# Antibody Fv substitutions against a bacterial DUF2019 domain-containing protein

Target: MTIDEIKIAYRMHATAHGKATMTGDYKAANRSHDELVALVPVMRSFGEAGTAALRELTEDADEAVVCWSATHLLASDEGKALGALEPLARKPGPIGFNAKMVIQQWKKGELPLP

Starting Fv, numbered sequentially along each chain: VH: EVQLVESGGGLVQPGGSLRLSCAASGFDITTVYLHWVRQAPGKGLEWVARIVVSVGVTRYADSVKGRFTISADTSKNTAYLQMNSLRAEDTAVYYCSRLKIGFPYYLDVWGQGTLVTVSS VL: DIQMTQSPSSLSASVGDRVTITCRASQDSVLYVAWYQQKPGKAPKLLIYSGDILASGVPSRFSGSRSGTDFTLTISSLQPEDFATYYCQQYDGDSYTFGQGTKVEIK

A model of the two together, with the target as the first chain:
């Protein structure tokens, strides 16, 4: 896959995950989660181009894409990742809760990243 | 197919030791939190322990700290619960389960459980 | 540690009854709970997550709500397959706490 194809797939799965979790479709949410996790090593294999792709995804209009991409960016660019996660963490609802848990677990060294 | 399978339960005397296994298939245990949850006969669910396999960090319920150790072998995609200094109140069905990062936060895959009986 | 105090511990009800089960969190830092249904000899099955989102395949007679530190599971019209034990569970990043359970029995 090219880095552009990976970015498209990542956005698609992150958006699908956000939608499935809000509608109770936990099987679809689990599938989307597994697809996202599988893309991370592939993106990492592109080196800086993969990191740059994650940075771009943190600017997406869809908050699920922002939250996922910032989560996966933490190990490579903590400053950019936290800059994207912290505004989300102040929001009510599922995305805000997820961002809070990601930040909390990251700062404790307990976040299981792919 | 995502699956967790517990094994290693049995009858043991008070003060004894037992090691439980949780074999995962269909996902990589380094990408999730793995949990042990137990249920004494006729009683409710009790969280026991968690491991973050990718970084080796563990957490324990107060009732088992110092006696139980959770660990993992990534080459076998398997987690373990070493139970030492067993007591009658440790008698339970032991389930392993996973918690993924990302919303929603719930234990989404459970094994069928393995029975541990601590009795003289 | 956070405690989840579930009430009642058991109840008897007839088919068609409205059933309400409450979990009270010991701290207001608890934002979301999950609800599980468990039948004898089986692992728990997810019903509701995030307090009010029904898992796929769960009938609409199940609902969840929150008021302060009180989280409520409601079954609007109890069916024969709903006789089971129900648990709430919270996750706050540090602790993973279940309520004591509520056994729903046929009257």
């Amino acid at each position: 896959m090219t880095i552009d194809e990976i970015k498209i797939a990542y956005r698609m799965h992150a958006t699908a995950h956000g939608k499935a979790t809000m509608t109770g479709d936990y099987k679809a949410a689990n599938r989307s989660h597994d697809e996202l996790v599988a893309l991370v090593p592939v993106m990492r294999s592109f080196g800086e181009a993969g990191t740059a792709a994650l940075r771009e995804l943190t600017e997406d209009a869809d908050e699920a894409v922002v939250c996922w991409s910032a989560t996966h960016l933490l190990a490579s660019d903590e400053g950019k990742a936290l800059g994207a996660l912290e505004p989300l963490a102040r929001k009510p609802g599922p995305i805000g809760f997820n961002a809070k848990m990601v930040i909390q677990q990251w700062k404790k060294g307990e976040l299981p990243l792919p | 197919e995502v699956q967790l399978v517990e094994s290693g339960g049995g009858l043991v005397q008070p003060g004894g030791s037992l090691r439980l296994s949780c074999a995962a298939s269909g996902f990589d245990i380094t990408t999730v939190y793995l949990h042990w949850v137990r249920q004494a006969p006729g009683k409710g669910l009790e969280w026991v322990a968690r491991i973050v396999v990718s970084v080796g960090v563990t957490r324990y319920a107060d009732s088992v700290k110092g006696r139980f150790t959770i660990s993992a072998d990534t080459s076998k995609n398997t987690a373990y619960l070493q139970m030492n200094s067993l007591r009658a109140e440790d008698t339970a069905v032991y389930y392993c389960s996973r918690l993924k990062i990302g919303f929603p936060y719930y234990l989404d895959v459970w094994g069928q459980g393995t029975l541990v009986t601590v009795s003289s | 540690d956070i405690q989840m105090t579930q009430s009642p511990s058991s109840l008897s009800a007839s088919v068609g009854d409205r059933v309400t089960i409450t979990c009270r969190a010991s701290q207001d830092s608890v934002l979301y709970v999950a609800w599980y249904q468990q039948k004898p000899g089986k692992a728990p099955k997810l019903l509701i997550y995030s307090g009010d989102i029904l898992a796929s395949g769960v009938p609409s007679r199940f609902s969840g709500s929150r008021s302060g530190t009180d989280f409520t599971l409601t079954i609007s019209s109890l069916q024969p397959e709903d006789f089971a034990t129900y648990y709430c569970q919270q996750y706050d990043g540090d602790s993973y706490t279940f309520g004591q359970g509520t056994k729903v029995e046929i009257k």

All structures and binding effects here come from computation, not measurement.

## 1. VH P104L with VL Y32V, G93H and D94E

VH P104 touches target T21. VL Y32, G93 and D94 bond to target G93, Q105 and K108, respectively. The mutant looks like a much worse predicted binder than the running best, the starting Fv. VH L104 adds target A29 and VL H93 meets target M101 and Q104, but all three VL bonds disappear, probably outweighing the new packing.

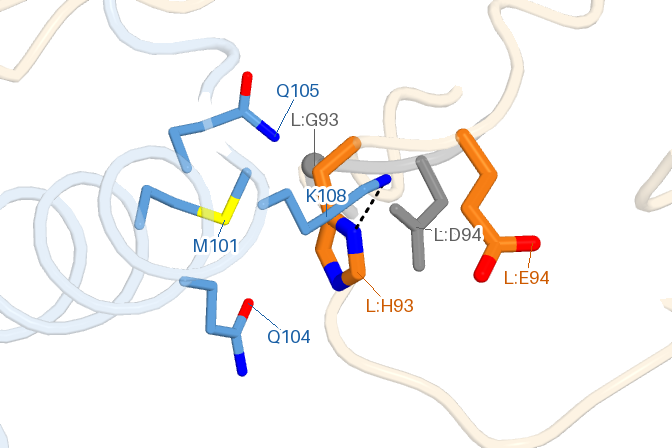
VL G93H and D94E near target Q105 and K108, with old side chains gray, new ones orange and target residues blue. Here and below, any dashes link polar atoms that lie close in one sampled model; the text counts only contacts that most of the models share.

## 2. VH T30W with VL L54Q

VH T30 grazes target P112 and L113; VL L54 grazes target T23 and G24. Against the target, the mutant is predicted to perform on par with the running best. Both replacements remain peripheral, apparently adding little.

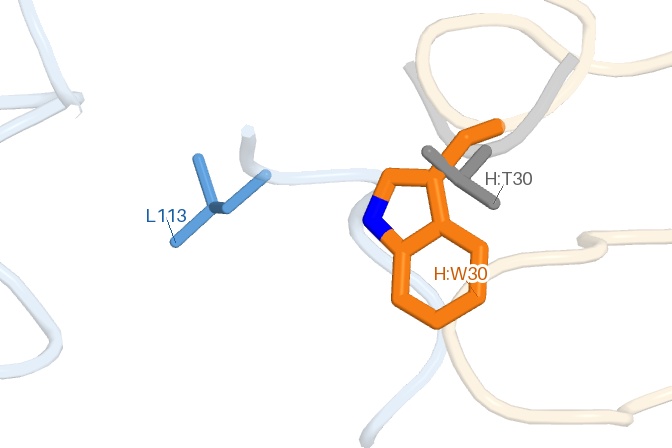
VH T30W beside target L113.

## 3. VL S56D and D92P

VL S56 and D92 form backbone hydrogen bonds with target G24 and Q104, respectively. The pair is predicted to reduce affinity. Both bonds vanish. VL P92 touches target M101, while VL D56 lies near target D25, where like charges probably repel.

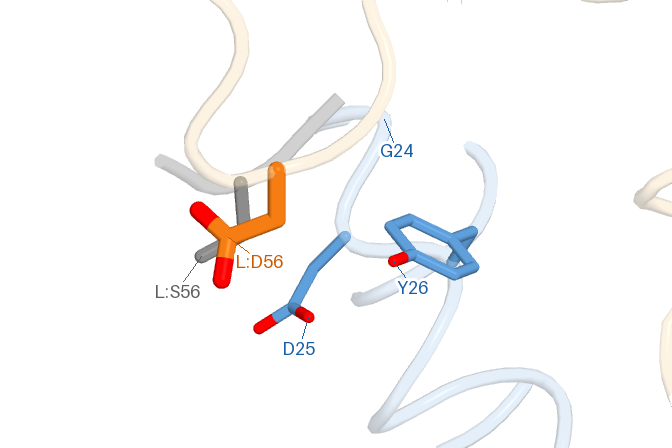
VL S56D beside target G24, D25 and Y26.

## 4. VH V52W and R59H

VH V52 rests against target E110 and P112, and VH R59 forms a salt bridge with that glutamate. Versus the running best, the mutant binds far more weakly in the model. VH W52 adds target L111, but target E110 loses its salt bridges to both VH R59 and R50, a likely cost.

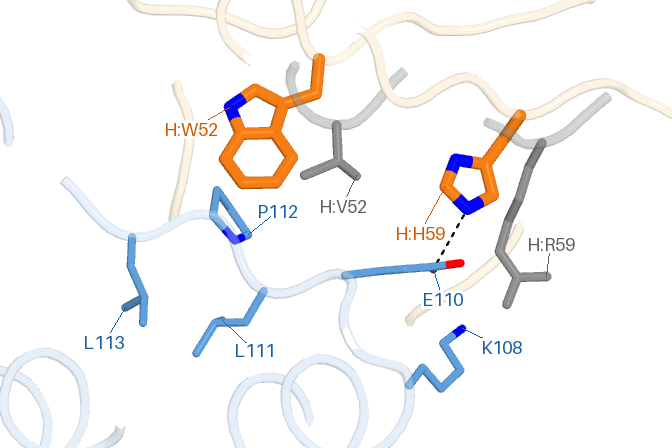
VH V52W and R59H around target E110, L111 and P112.

## 5. VH R50N, I101V, Y105K and Y106S

VH R50 bonds to target Q105 and E110. VH I101 contacts target H33, W68 and P112; VH Y105, target F97, N98 and M101; and VH Y106, target Y26. This looks like a much worse predicted binder. It has no reliable placement, so the cause is uncertain, though losing an arginine and two aromatics together is plausible.

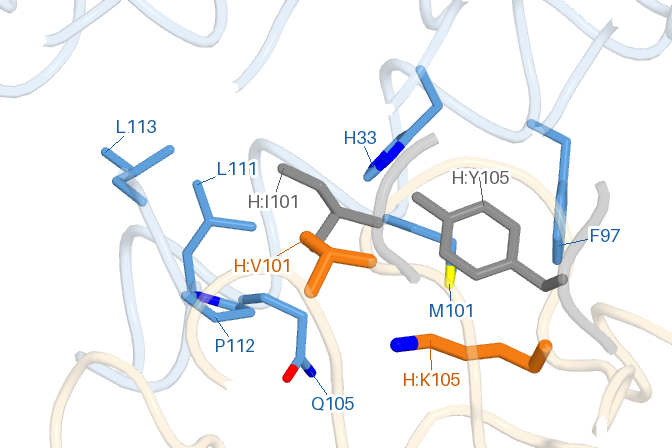
VH I101V and Y105K, overlaid on the earlier pose, near target H33, F97 and M101.

## 6. VH R50I with VL Y49K

VH R50 pairs with target E110 and Q105, while framework VL Y49 hydrogen-bonds to the backbone of target T21 and G24. The mutant performs far worse in the prediction. Neither replacement holds a consistent contact, suggesting two lost anchors.

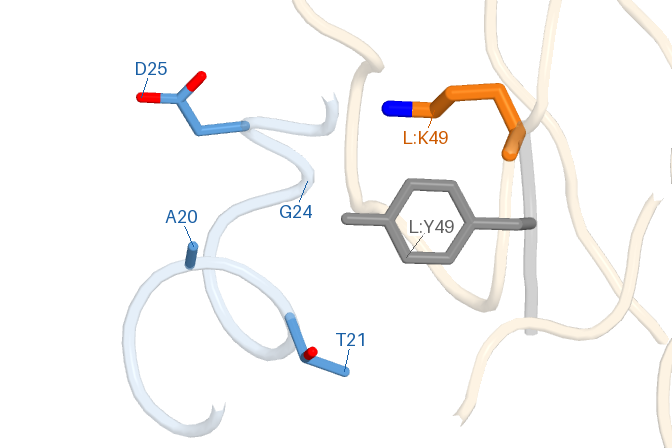
VL Y49K near target T21 and G24.

## 7. VL L31E and S56R

VL L31 touches target F97, and VL S56 bonds to the target G24 backbone. These substitutions are predicted to enhance affinity and are carried forward. VL E31 forms a salt bridge with target K100. VL R56 keeps the backbone bond and pairs with target D25. Charge complementarity probably helps, consistent with mutant 3, though neither substitution is isolated.

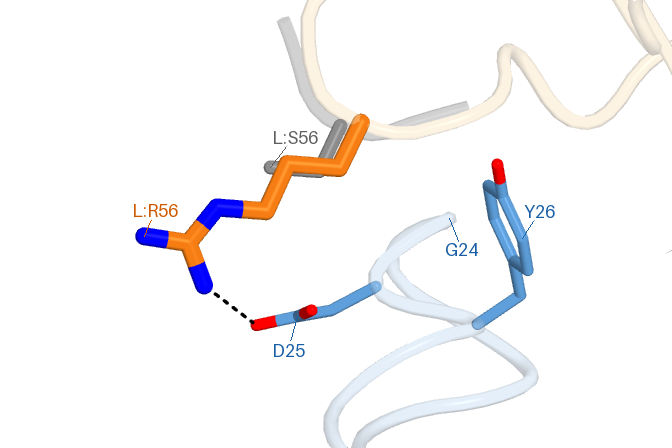
VL S56R beside target G24, D25 and Y26.

## 8. VH R50F and S54D

VH R50 engages target Q105 and E110; VH S54 skims target L111 through L113. Modelled binding is far weaker than for the running best, and the complex cannot be placed reliably. Phenylalanine cannot form the arginine's salt bridge, a possible cause, though the aspartate may contribute.

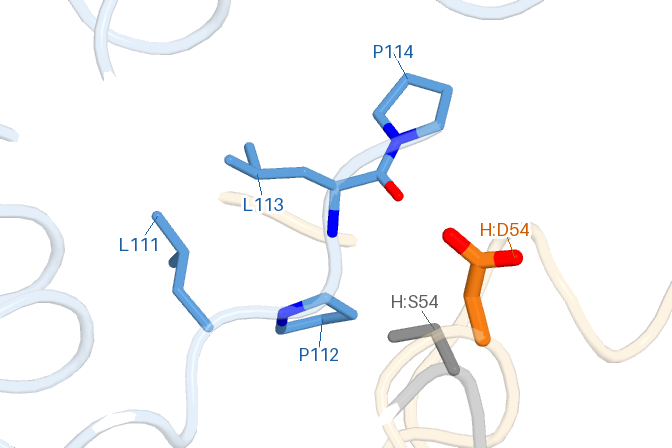
VH S54D, overlaid on the earlier pose, near target L111 through P114.

## 9. VH R98I with VL L54P

VH R98 has no consistent target contact, and VL L54 only brushes target T23 and G24. The predicted binder looks neither better nor worse. Both positions remain marginal. The hydrogen bond from VH R50 to target Q105 disappears, so it seems dispensable.

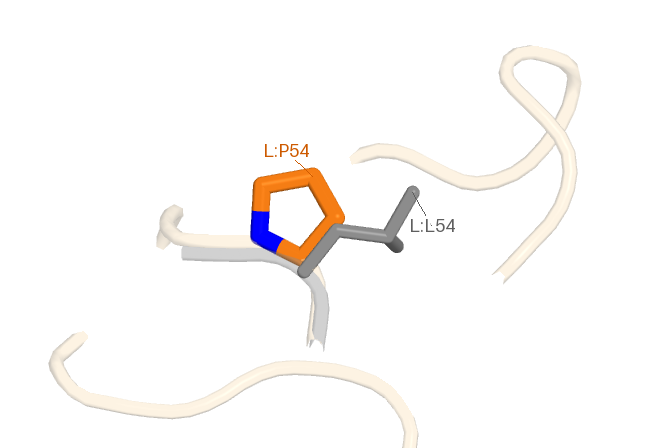
VL L54P, with no target residue close enough to draw.

## 10. VL Y32K and D92K

VL Y32 lies against target F97, and VL D92 bonds through its backbone to target Q104. Predicted performance falls far below the running best. Both contacts persist, and VL K92 adds a hydrogen bond to target Q104. Local contacts leave this unexplained; extra positive charge near target K100 and K108 may be unfavorable.

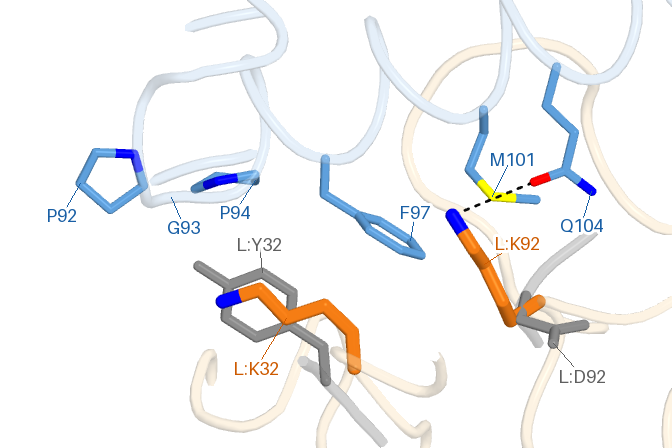
VL Y32K and D92K near target F97, M101 and Q104.

## 11. VH V52I and V55P

VH V52 contacts target E110 and P112, while VH V55 grazes target G109 and E110. The pair is predicted to reduce affinity sharply. VH I52 keeps its partners and VH P55 stays peripheral, so contacts explain little. Proline may distort CDR-H2, or position 52 may resist extra bulk.

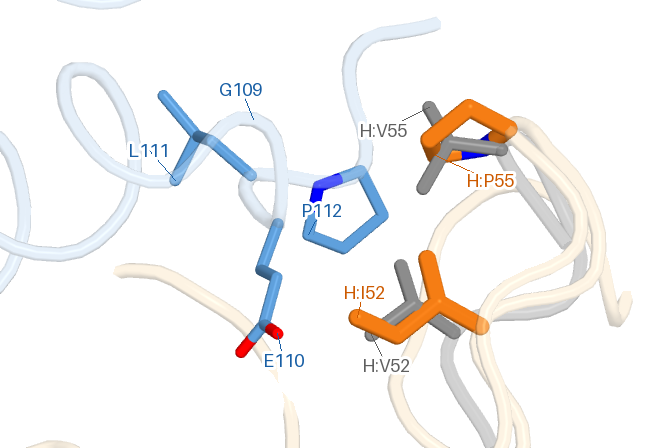
VH V52I and V55P beside target G109 through P112.

## 12. VH T31V, V55T and I101L with VL D92Y

VH T31 touches target V37, VH V55 skims target G109 and E110, and VH I101 contacts target W68, L111 and P112. VL D92 bonds to target Q104. Mutant and running best bind about equally in the model. VH V31 adds target P114, VH T55 bonds to target G109, and VL Y92 meets target F97 and M101. VH L101 trades target W68 for H33. Lost VL bonds to target Q104 and Q105 may offset the gains.

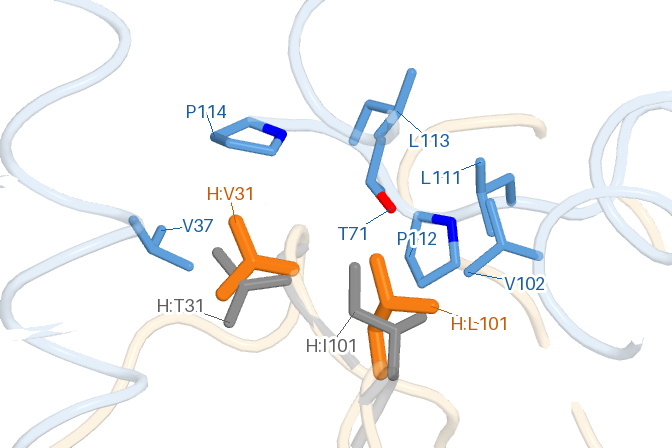
VH I101L and T31V near target V37, L111, P112 and P114.

## 13. VH T31V, G102M and P104F with VL A55L

VH T31 touches target V37, and VH G102 bonds to target N98. VH P104 and VL A55 both contact target Y26. The mutant looks like a better predicted binder and becomes the running best. VH M102 keeps its backbone bond and reaches target C67 and W68; VH F104 covers target F97, N98, M101 and V102. VH V31 shifts to target P114, and VL L55 retains target Y26. Greater hydrophobic burial by CDR-H3 is the likely, though unisolated, benefit.

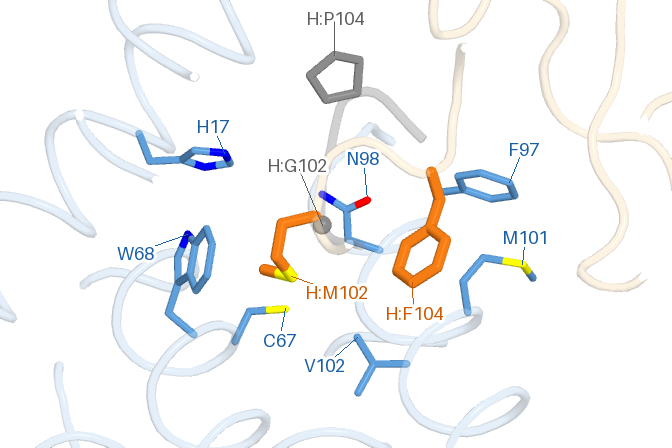
VH P104F and G102M near target C67, W68, F97 and M101, with the old binder overlaid on the new pose.

## 14. VH F103I and Y105A

VH F103 contacts target H17, A29, N30 and H33. VH Y105 lies against target P94 and F97 and hydrogen-bonds to target N98. The mutant is predicted to perform on par with the running best. VH I103 retains only target H17, and VH A105 just brushes target F97. Despite these losses, neither ring seems essential here, perhaps because VH M102 and F104 now anchor the loop.

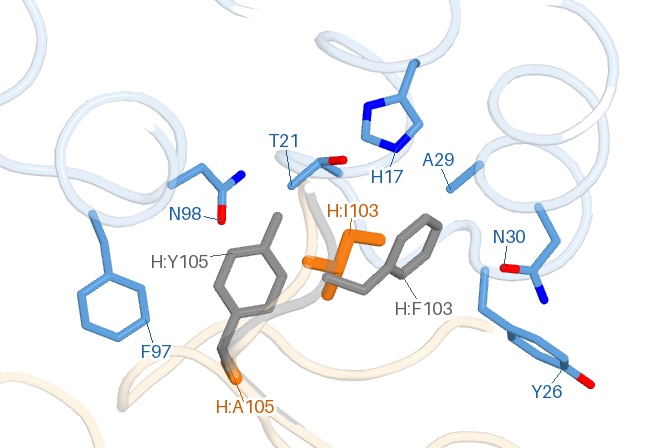
VH F103I and Y105A near target H17, N30, F97 and N98.

## 15. VH K100R and F103Q

VH K100 bonds to target N30, H33 and D34, and VH F103 rests among target H17, A29, N30 and H33. These substitutions are predicted to enhance affinity and are kept. VH R100 preserves the lysine's partners, while VH Q103 hydrogen-bonds to target H17 and N30. This polar patch may prefer an amide to a ring, though arginine could share the credit.

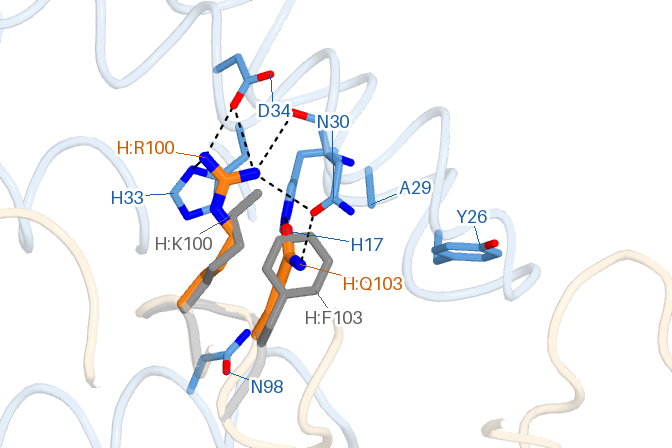
VH F103Q and K100R near target H17, N30, H33 and D34.

## 16. VH V55L and I101P with VL D92N and D94T

VH V55 grazes target G109 and E110, and VH I101 contacts target L111 and P112. VL D92 and D94 bond to target Q104 and K108, respectively. Predicted binding is about the same. VH L55 gains packing against target E110 and L111, while VH P101 trades target L111 for H33. VL N92 loses its bond, and VL T94 replaces a salt bridge with a hydrogen bond. The exchanges plausibly cancel.

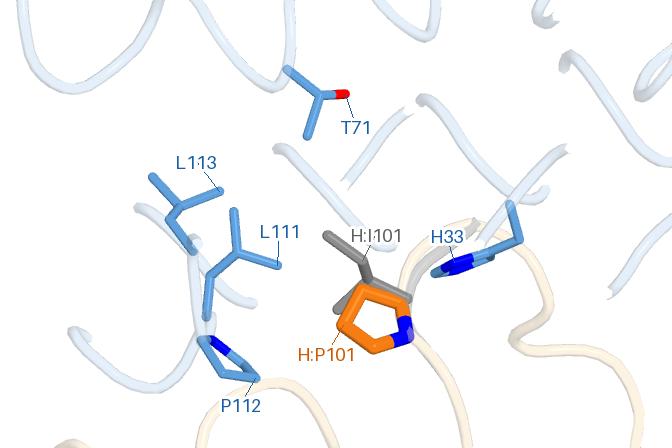
VH I101P near target H33, L111 and P112.

## What the predictions favor

Mutant 15 is the best design overall, with a confidently modelled interface and far better predicted binding than the start. It carries VH T31V, K100R, G102M, F103Q and P104F, plus VL L31E, A55L and S56R.

Final sequence: VH: EVQLVESGGGLVQPGGSLRLSCAASGFDITVVYLHWVRQAPGKGLEWVARIVVSVGVTRYADSVKGRFTISADTSKNTAYLQMNSLRAEDTAVYYCSRLRIMQFYYLDVWGQGTLVTVSS VL: DIQMTQSPSSLSASVGDRVTITCRASQDSVEYVAWYQQKPGKAPKLLIYSGDILLRGVPSRFSGSRSGTDFTLTISSLQPEDFATYYCQQYDGDSYTFGQGTKVEIK

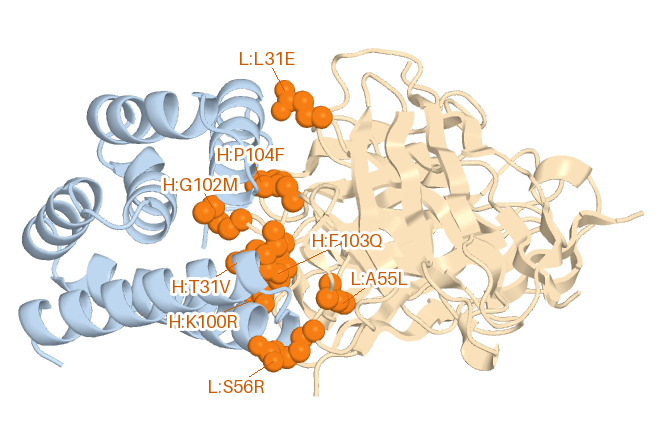
The final complex, with the target pale blue, the binder pale orange and substituted side chains as orange spheres.

In CDR-H3, the predictions favor large hydrophobic side chains at VH 102 and 104, covering target C67, W68, F97 and M101. Beside them, they favor polar partners for target H17, N30, H33 and D34: glutamine at VH 103 and arginine at VH 100.

They also favor complementary charges: VL E31 for target K100, VL R56 for target D25, and VH R50 and R59 for target E110. Every mutant replacing VH R50 fares far worse, though always alongside other substitutions. VL Y32, VL Y49 and VH V52 appear worth keeping on similarly indirect evidence.

VH 30, VH 98 and VL 54 look tolerant but unrewarding. The predictions argue against an acid beside target D25, paired lysines at VL 32 and 92, and giving up the salt bridges to target E110 for extra packing.